# Design review: a minibinder for a Parcubacteria plasmid stabilization protein

The target is a plasmid stabilization protein from the Parcubacteria group, possibly a single domain of it.

Target sequence: MRRLLTTPRFDRRLETFLKRHPELTATVHRAMTVLTGERYPANFRTHKLGGILKGCLGASISFEYRIVFVLSPGTICFIDIGTHDEVYR

Starting binder sequence: MGEEEEGESEEERERREERQLKREAKEFLLKYKPFAAEVAKGNPKALEKLEKLREQVLEAVLEAPGKPKVFLVRLRMVRLLNRVIDAN

Folding the sequences together gives this model.
């Protein structure tokens, strides 16, 4: 299992996101749990991001919402969560 | 209309869940604070204790989300642990 890290930005964005979308709590939890595990299924459509997010990965946690993270050996760091436009700025 | 088995209102459930979350946070702090203080002094055994506590908290995060507040509090516990452990 990877070591789970978050940034201060992610913590704040997640709190805001879950206040606005409390019904998505289980979905976000499952996504973060699966992504933190040493095995992860492809069903989150994890892919490399480009542009200002080069070096990051994105996963779809629903049709509208993405979670952004960075993988390192033994570590996952969650960076951002939101709509496509919100995470690409 | 049918008979209701539950008997717990939404407000009662929220209050009970809030009390349980406060107890969980208190129990975490009782373990975290003394070992974090010892790690700040350079005690390597205290660092090992915090690393084990991190494994326990991470298992709780991964087991079930609970309500949004429970999920967020447990992630904050992980972040607190990471800050101390990664600084040493």
């Amino acid at each position: 299992m990877r070591r789970l890290l978050t940034t201060p930005r992610f913590d704040r964005r997640l709190e805001t996101f879950l206040k606005r979308h409390p019904e998505l709590t289980a979905t976000v939890h499952r996504a973060m749990t699966v992504l933190t595990g040493e095995r992860y299924p492809a069903n989150f459509r994890t892919h490399k991001l480009g542009g200002i997010l080069k070096g990051c990965l994105g996963a779809s946690i629903s049709f509208e919402y993405r979670i952004v993270f960075v993988l390192s050996p033994g570590t996952i760091c969650f960076i951002d969560i939101g709509t496509h436009d919100e995470v690409y700025r | 209309m049918g008979e209701e088995e539950e008997g717990e209102s939404e407000e009662e459930r929220e209050r009970r869940e809030e009390r349980q979350l406060k107890r969980e946070a208190k129990e975490f702090l009782l373990k975290y604070k003394p070992f974090a203080a010892e790690v700040a002094k350079g005690n390597p055994k205290a660092l090992e204790k915090l690393e084990k506590l991190r494994e326990q908290v991470l298992e709780a995060v991964l087991e079930a989300p609970g309500k949004p507040k429970v999920f967020l509090v447990r992630l904050r516990m992980v972040r607190l642990l990471n800050r101390v452990i990664d600084a040493n």

All structures and binding effects here are computed, and only experiments could confirm them.

## 1. p.Arg74Trp

The starting design is the first reference, the best design so far. Its Arg74, in helix 3, has no consistent contact with the target. Tryptophan here is predicted to destabilize the complex severely, and the mutant has no reliable binding mode. Interface contacts do not explain this.

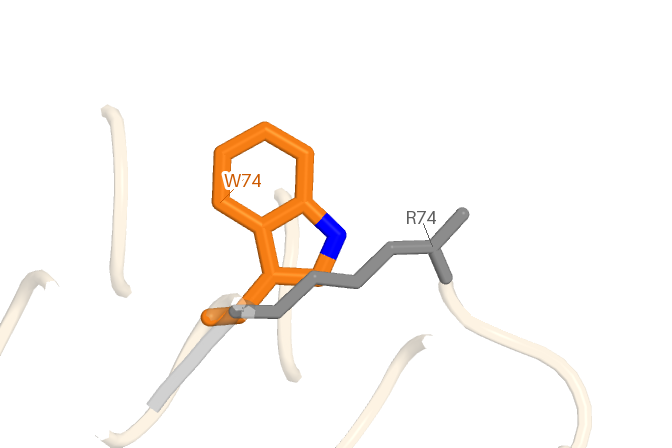
Binder p.Arg74Trp, with no target residue near enough to draw; close-ups show the old side chain in gray, the new in orange and target residues in blue. Throughout, dashed lines are the polar contacts of just the one model drawn; some don't hold up in repeat predictions, and the text doesn't count them.

## 2. p.Leu62Asn and p.Phe71Val

Binder Leu62, in helix 2, rests against target Met1 and Thr33, while Phe71, in helix 3, covers target Leu18, Thr25 and His29. Together the substitutions are predicted to diminish binding sharply. No dependable arrangement emerges, probably because a polar amide and a small valine cannot replace so much nonpolar surface.

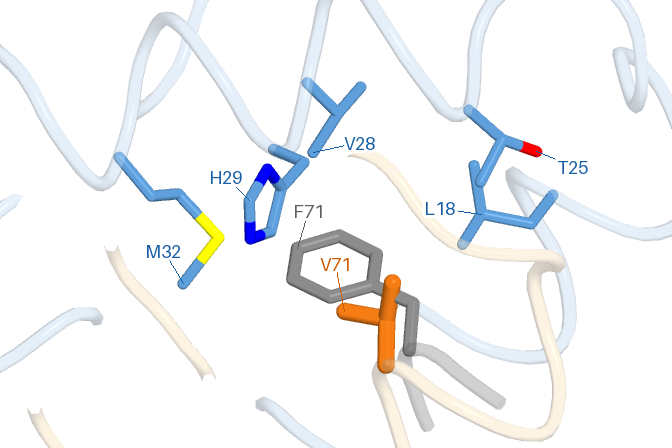
Binder p.Phe71Val with target Leu18, Thr25, Val28, His29 and Met32.

## 3. p.Arg54Leu

Arg54, in binder helix 2, lies against target Arg3, bringing positive charges close together. With leucine, predicted binding is essentially unchanged, and the reference stays. Leu54 only grazes Arg3, so relief from repulsion may be offset by lost packing.

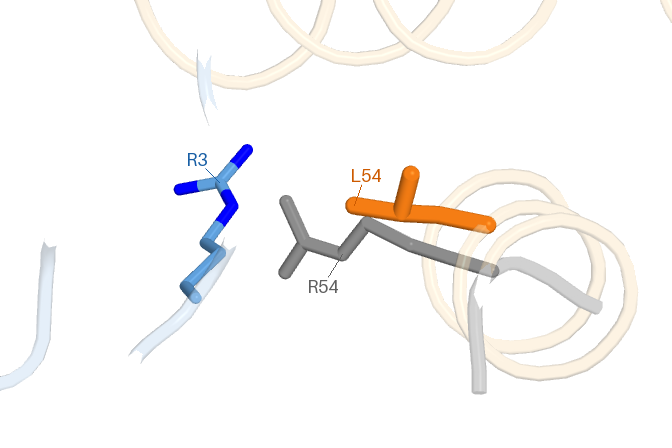
Binder p.Arg54Leu beside target Arg3.

## 4. p.Val61His

Val61, in binder helix 2, hydrogen-bonds through its backbone to target His29. The substitution is predicted to destabilize the complex. The hydrogen bond survives, as it needs no particular side chain, and binder Phe71 even gains contact with target Leu14. The contacts leave the loss unexplained.

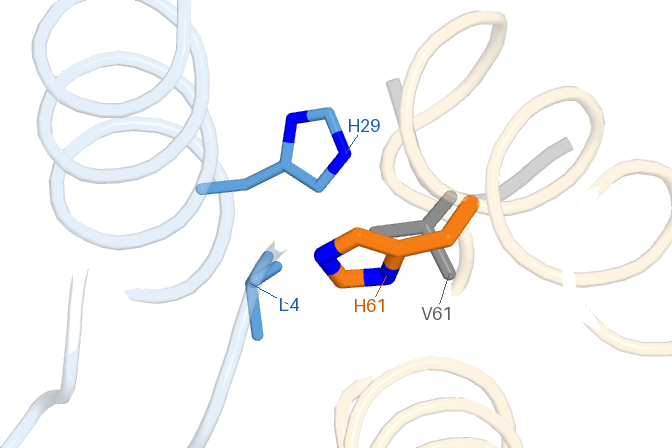
Binder p.Val61His with target Leu4 and His29.

## 5. p.Arg54Lys and p.Pro68Ala

Binder Arg54 sits against target Arg3, and Pro68, in helix 3, meets target Leu18, Pro22 and Thr25. This pair is predicted to diminish binding.

The binder shifts, with Lys54 hydrogen-bonding to the backbone of target Thr6 and Glu55 forming a salt bridge with target Arg3. Binder Leu62 trades target Met1 and Thr33 for Leu4 and Thr36. However, Ala68 reaches only Thr25, and binder Leu72 loses target Leu14. Thinner packing along helix 3 may outweigh the polar gains.

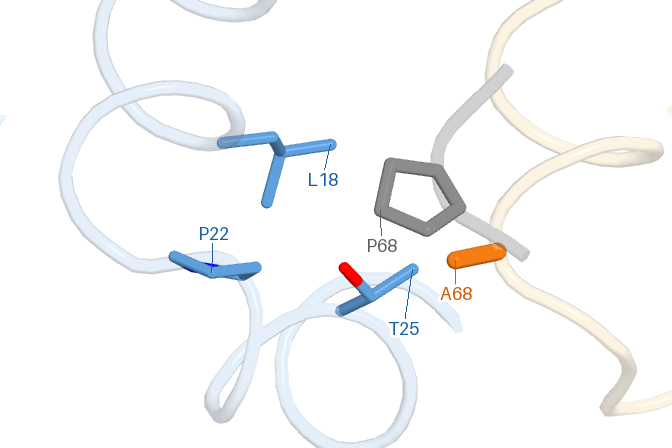
Binder p.Pro68Ala with target Leu18, Pro22 and Thr25.

## 6. p.Pro65Trp and p.Lys67Asp

Both positions lie in the binder loop before helix 3, where Pro65 contacts target His29 and Lys67 brushes target Thr25. The mutant is predicted to destabilize the complex greatly and cannot be placed reliably. Losing proline's rigidity, adding a bulky ring or reversing a charge could each disturb this turn.

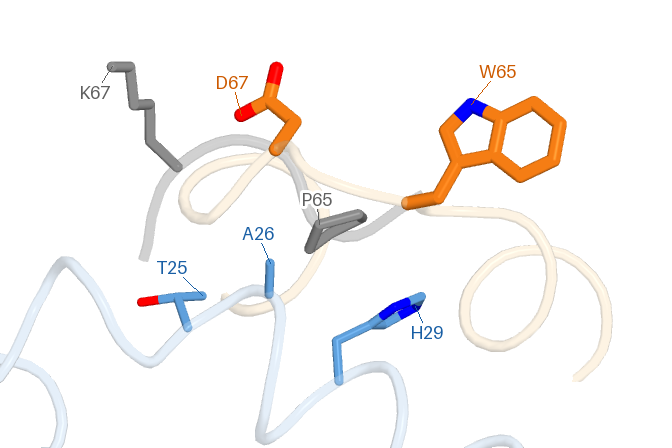
Binder p.Pro65Trp and p.Lys67Asp with target Thr25, Ala26 and His29.

## 7. p.Leu75Phe

Leu75, in binder helix 3, nestles against target Met32. Phenylalanine is predicted to diminish binding drastically, leaving no trustworthy model of the complex. Both residues are hydrophobic, so shape is the likely problem: a broad, rigid ring may not fit here.

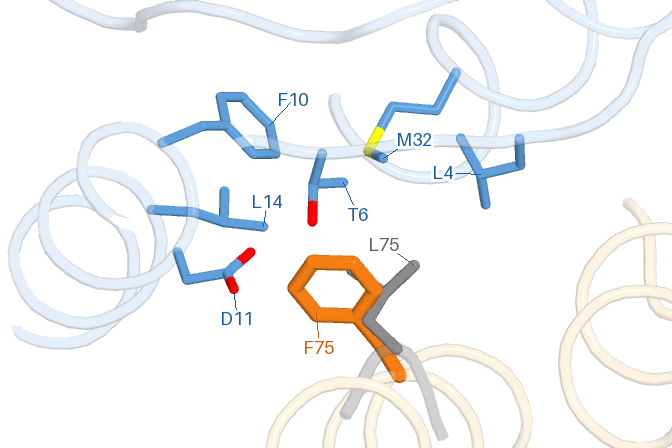
Binder p.Leu75Phe with target Leu4, Thr6, Phe10, Asp11, Leu14 and Met32.

## 8. p.Ala64Tyr and p.Asp86Met

Binder loop residue Ala64 lightly touches target His29, and Asp86, late in helix 3, forms a salt bridge with target Arg3. The pair is predicted to leave binding about the same and is not kept. Tyr64 remains marginal, while Met86 leans on target Leu5. Nonpolar contact may compensate for the lost salt bridge.

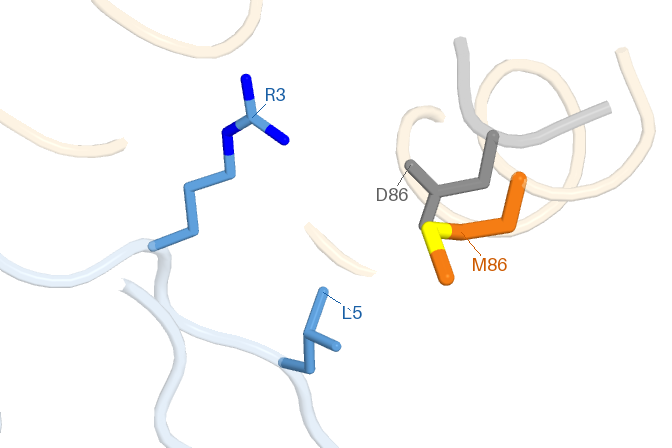
Binder p.Asp86Met with target Arg3 and Leu5.

## 9. p.Leu72Glu and p.Leu75Gln

In binder helix 3, Leu72 lies across target Leu14, Glu15 and Leu18, and Leu75 meets target Met32. These substitutions are predicted to destabilize the complex severely, and the binder finds no convincing position. Burying polar groups against this hydrophobic surface is probably costly, and Glu72 could also repel Glu15.

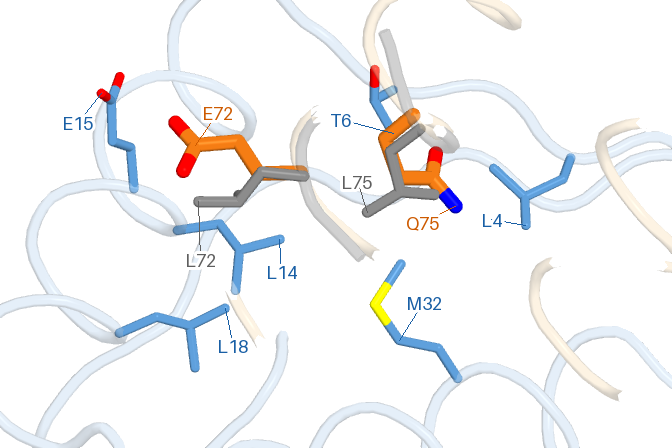
Binder p.Leu72Glu and p.Leu75Gln, overlaid on the reference's pose, with target Leu14, Glu15, Leu18 and Met32.

## 10. p.Leu62Val and p.Phe71Leu

Binder Leu62 contacts target Met1 and Thr33, and Phe71 spans target Leu18, Thr25 and His29. Trimming both is predicted to diminish binding greatly. The mutant has no reliable placement although both residues remain nonpolar, suggesting that size or shape matters at one or both positions.

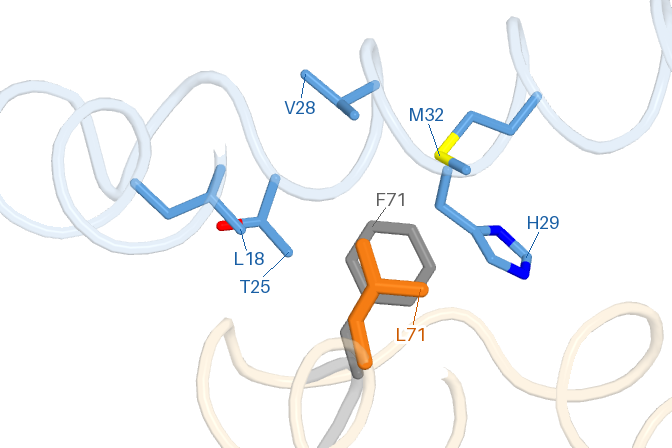
Binder p.Phe71Leu with target Leu18, Thr25, Val28, His29 and Met32.

## 11. p.Pro68Val

Binder Pro68 touches target Leu18, Pro22 and Thr25. Valine is predicted to stabilize the complex, and this mutant becomes the reference.

Val68 itself contacts only Thr25, but the binder settles differently. Its Leu58 gains target Leu5, and its Leu62 exchanges target Met1 for Leu4 and Met32. Binder Arg54 no longer crowds the like charge of target Arg3, though the hydrogen bond from binder Val61 to target His29 is lost. The benefit probably comes from better seating of helix 2. Removing proline may not be enough, since the alanine-containing mutant 5 fared worse.

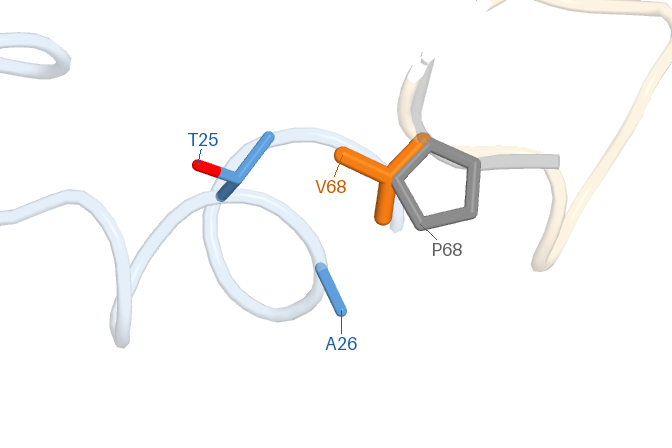
Binder p.Pro68Val with target Thr25 and Ala26, the old binder overlaid on the new pose.

## 12. p.Leu72Met

In the new reference, binder Leu72 contacts target Thr25. Methionine is predicted to destabilize the complex substantially.

Met72 reaches target Asp11, Leu14 and Glu15 as the binder moves again. Binder Leu58 loses target Leu5, Leu62 returns from target Leu4 and Met32 to Met1 and Thr33, and Arg54 again approaches target Arg3. The new local contacts seem to come at the expense of the helix 2 arrangement.

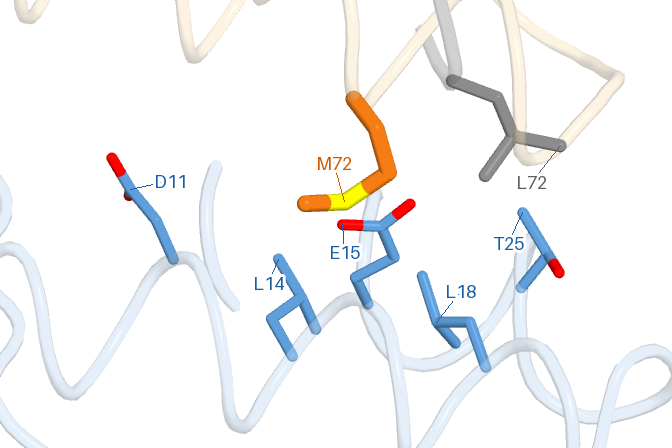
Binder p.Leu72Met with target Asp11, Leu14, Glu15, Leu18 and Thr25.

## 13. p.Ala40Val and p.Leu75Met

Ala40, in binder helix 1, has no lasting target contact, while Leu75 now rests on target Leu14. The combination is predicted to boost binding, and both substitutions enter the reference.

Val40 stays off the interface, Met75 keeps the Leu14 contact, and binder Val68 adds target Ala26. Flexible methionine may fit where rigid phenylalanine did not, or valine may firm up the binder's fold. Neither is tested alone.

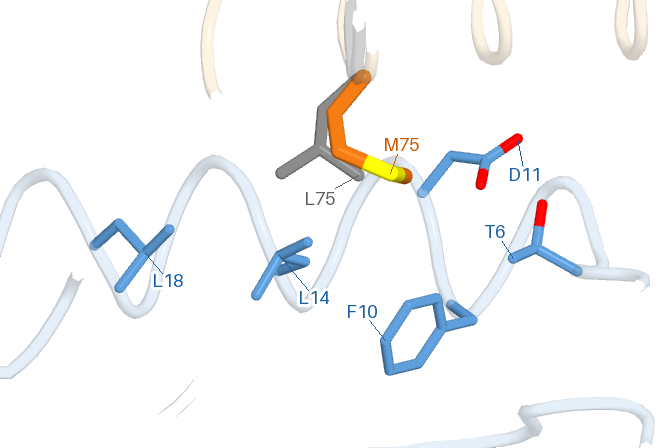
Binder p.Leu75Met with target Thr6, Phe10, Asp11, Leu14 and Leu18.

## 14. p.Leu72Lys and p.Met75Leu

Binder Leu72 touches target Thr25, and Met75 touches target Leu14. A steep drop in binding is predicted for this mutant, which yields no dependable complex. Leucine at 75 worked in earlier references, making Lys72 the likelier cause. With glutamate and methionine also appearing in poorer mutants, position 72 may need leucine's compact, nonpolar shape.

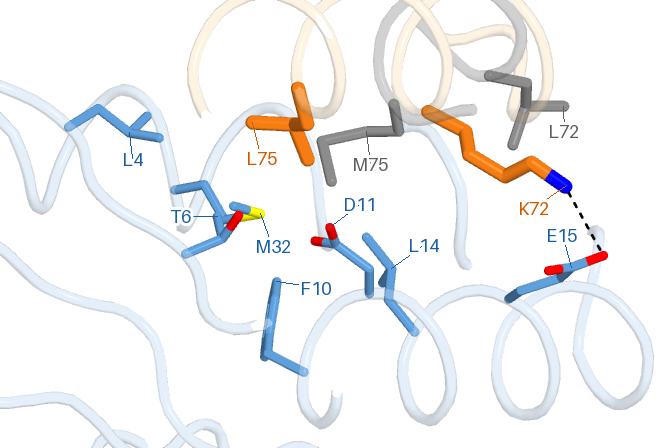
Binder p.Leu72Lys and p.Met75Leu with target Phe10, Asp11, Leu14, Glu15 and Met32.

## 15. p.Val78Met and p.Asp86Trp

In binder helix 3, Val78 skims target Thr6 and Asp11, and Asp86 now lies against target Pro8. Enlarging both is predicted to destabilize the complex markedly.

The binder is displaced, with Met78 grazing target Leu4 and Trp86 on target Leu5. Binder Glu63 and Pro65 gain contacts with target His29, and Val68 swaps target Ala26 for Pro22. Meanwhile binder Leu58 loses Leu5 and Leu62 loses Leu4. The added bulk may pry helix 2 from the target strand.

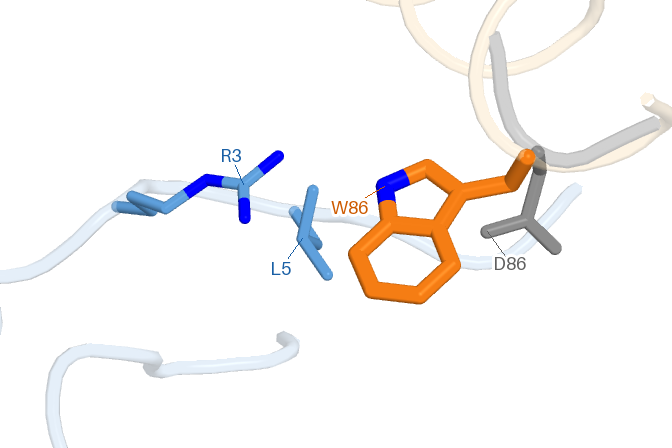
Binder p.Asp86Trp with target Arg3 and Leu5, the old binder overlaid on the new pose.

## 16. p.Val68Leu and p.Arg74Trp

Binder Val68 contacts target Thr25 and Ala26, while Arg74 has no regular target partner. Together the substitutions are predicted to stabilize the complex, and both are carried forward.

Leu68 reaches target Leu18. Binder Phe71 gives up target Met32 for Leu14 and Leu18, Leu72 leaves target Thr25, and the Ala64 backbone hydrogen-bonds to target His29. The longer leucine plausibly completes a hydrophobic cluster around Leu18, though its effect is not isolated. Trp74 stays off the target, and its poor showing in mutant 1 suggests that its effect depends on the surrounding sequence.

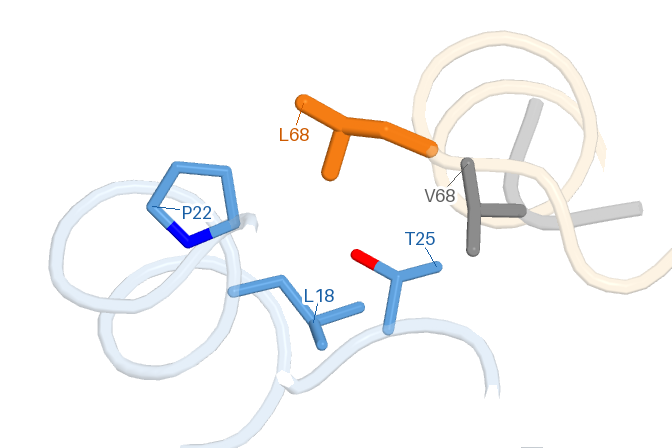
Binder p.Val68Leu with target Leu18, Pro22 and Thr25, the old binder overlaid on the new pose.

## 17. p.Leu58Ile and p.Val78His

Leu58, in binder helix 2, sits against target Leu4, and Val78 only skirts target Thr6 and Asp11. The pair is predicted to diminish binding sharply, with no credible bound arrangement. Isoleucine's branching near the backbone may spoil the fit, or histidine may be too large at 78, as methionine may have been.

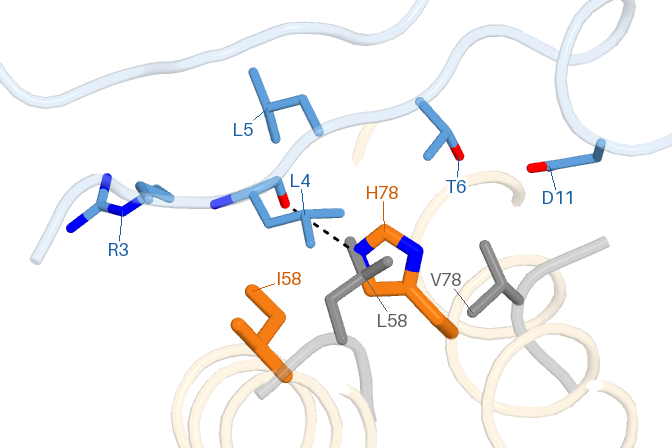
Binder p.Leu58Ile and p.Val78His with target Arg3, Leu4, Leu5, Thr6 and Asp11.

## 18. p.Met77Tyr

Met77, in binder helix 3, makes no sustained target contact. Tyrosine is predicted to destabilize the complex severely, and the mutant cannot be positioned reliably. The contacts offer no explanation, though the ring might disrupt the binder's own packing.

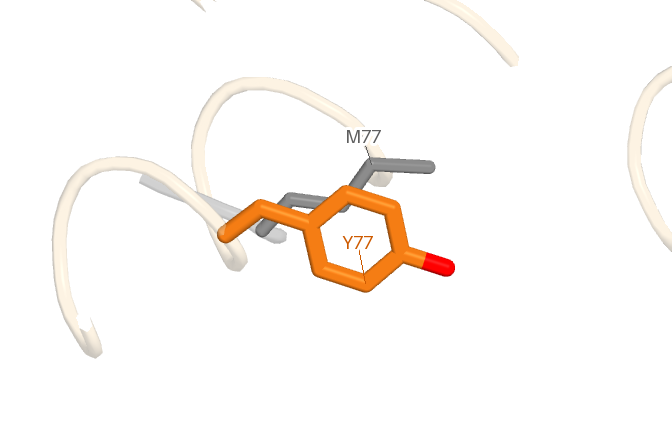
Binder p.Met77Tyr, with no target residue near enough to draw.

## The final design and what the target favors

The best design is mutant 16, which differs from the start by p.Ala40Val, p.Pro68Leu, p.Arg74Trp and p.Leu75Met. It is predicted to bind far better than the starting design, and its interface is modelled with confidence.

Final binder sequence: MGEEEEGESEEERERREERQLKREAKEFLLKYKPFAAEVVKGNPKALEKLEKLREQVLEAVLEAPGKLKVFLVWMRMVRLLNRVIDAN

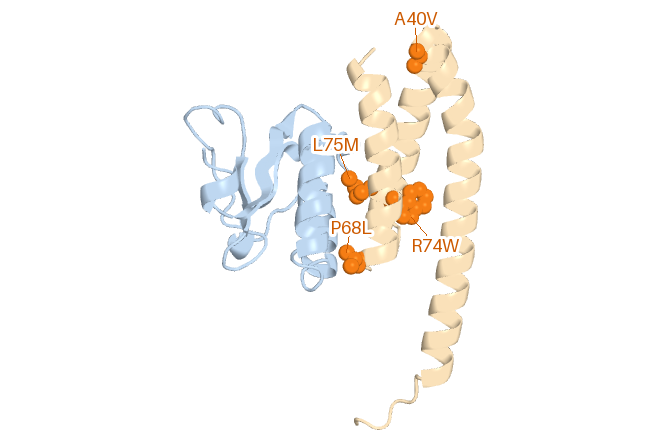
The final complex, with the target in pale blue, the binder in pale orange and side chains that differ from the start as orange spheres.

The predictions favor closely fitted nonpolar side chains over target Leu14 and Leu18. Binder Leu68 and Leu72 cover Leu18, Met75 meets Leu14, and the aromatic Phe71 spans both while reaching target Thr25, Val28 and His29. In helix 2, they favor leucines at 58 and 62, both against target Leu4, with Leu62 extending to target Met32, Thr33 and Thr36.

Polar contacts border this core. The backbones of binder Val61 and Ala64 hydrogen-bond to target His29, Arg76 and Arg79 form salt bridges with target Glu15, and Asn82 hydrogen-bonds to target Thr6 and Asp11. Those three side chains are never varied, so only the modelled structure supports their role.

The predictions disfavor methionine at binder position 72, phenylalanine at 75, histidine at 61 and tyrosine at 77. Paired substitutions also argue, less specifically, against shrinking 62 and 71, placing charge at 72, enlarging 78 and remodelling the loop at 65 and 67. Above all, the predictions favor keeping both helices seated together, since new contacts on one can accompany losses on the other.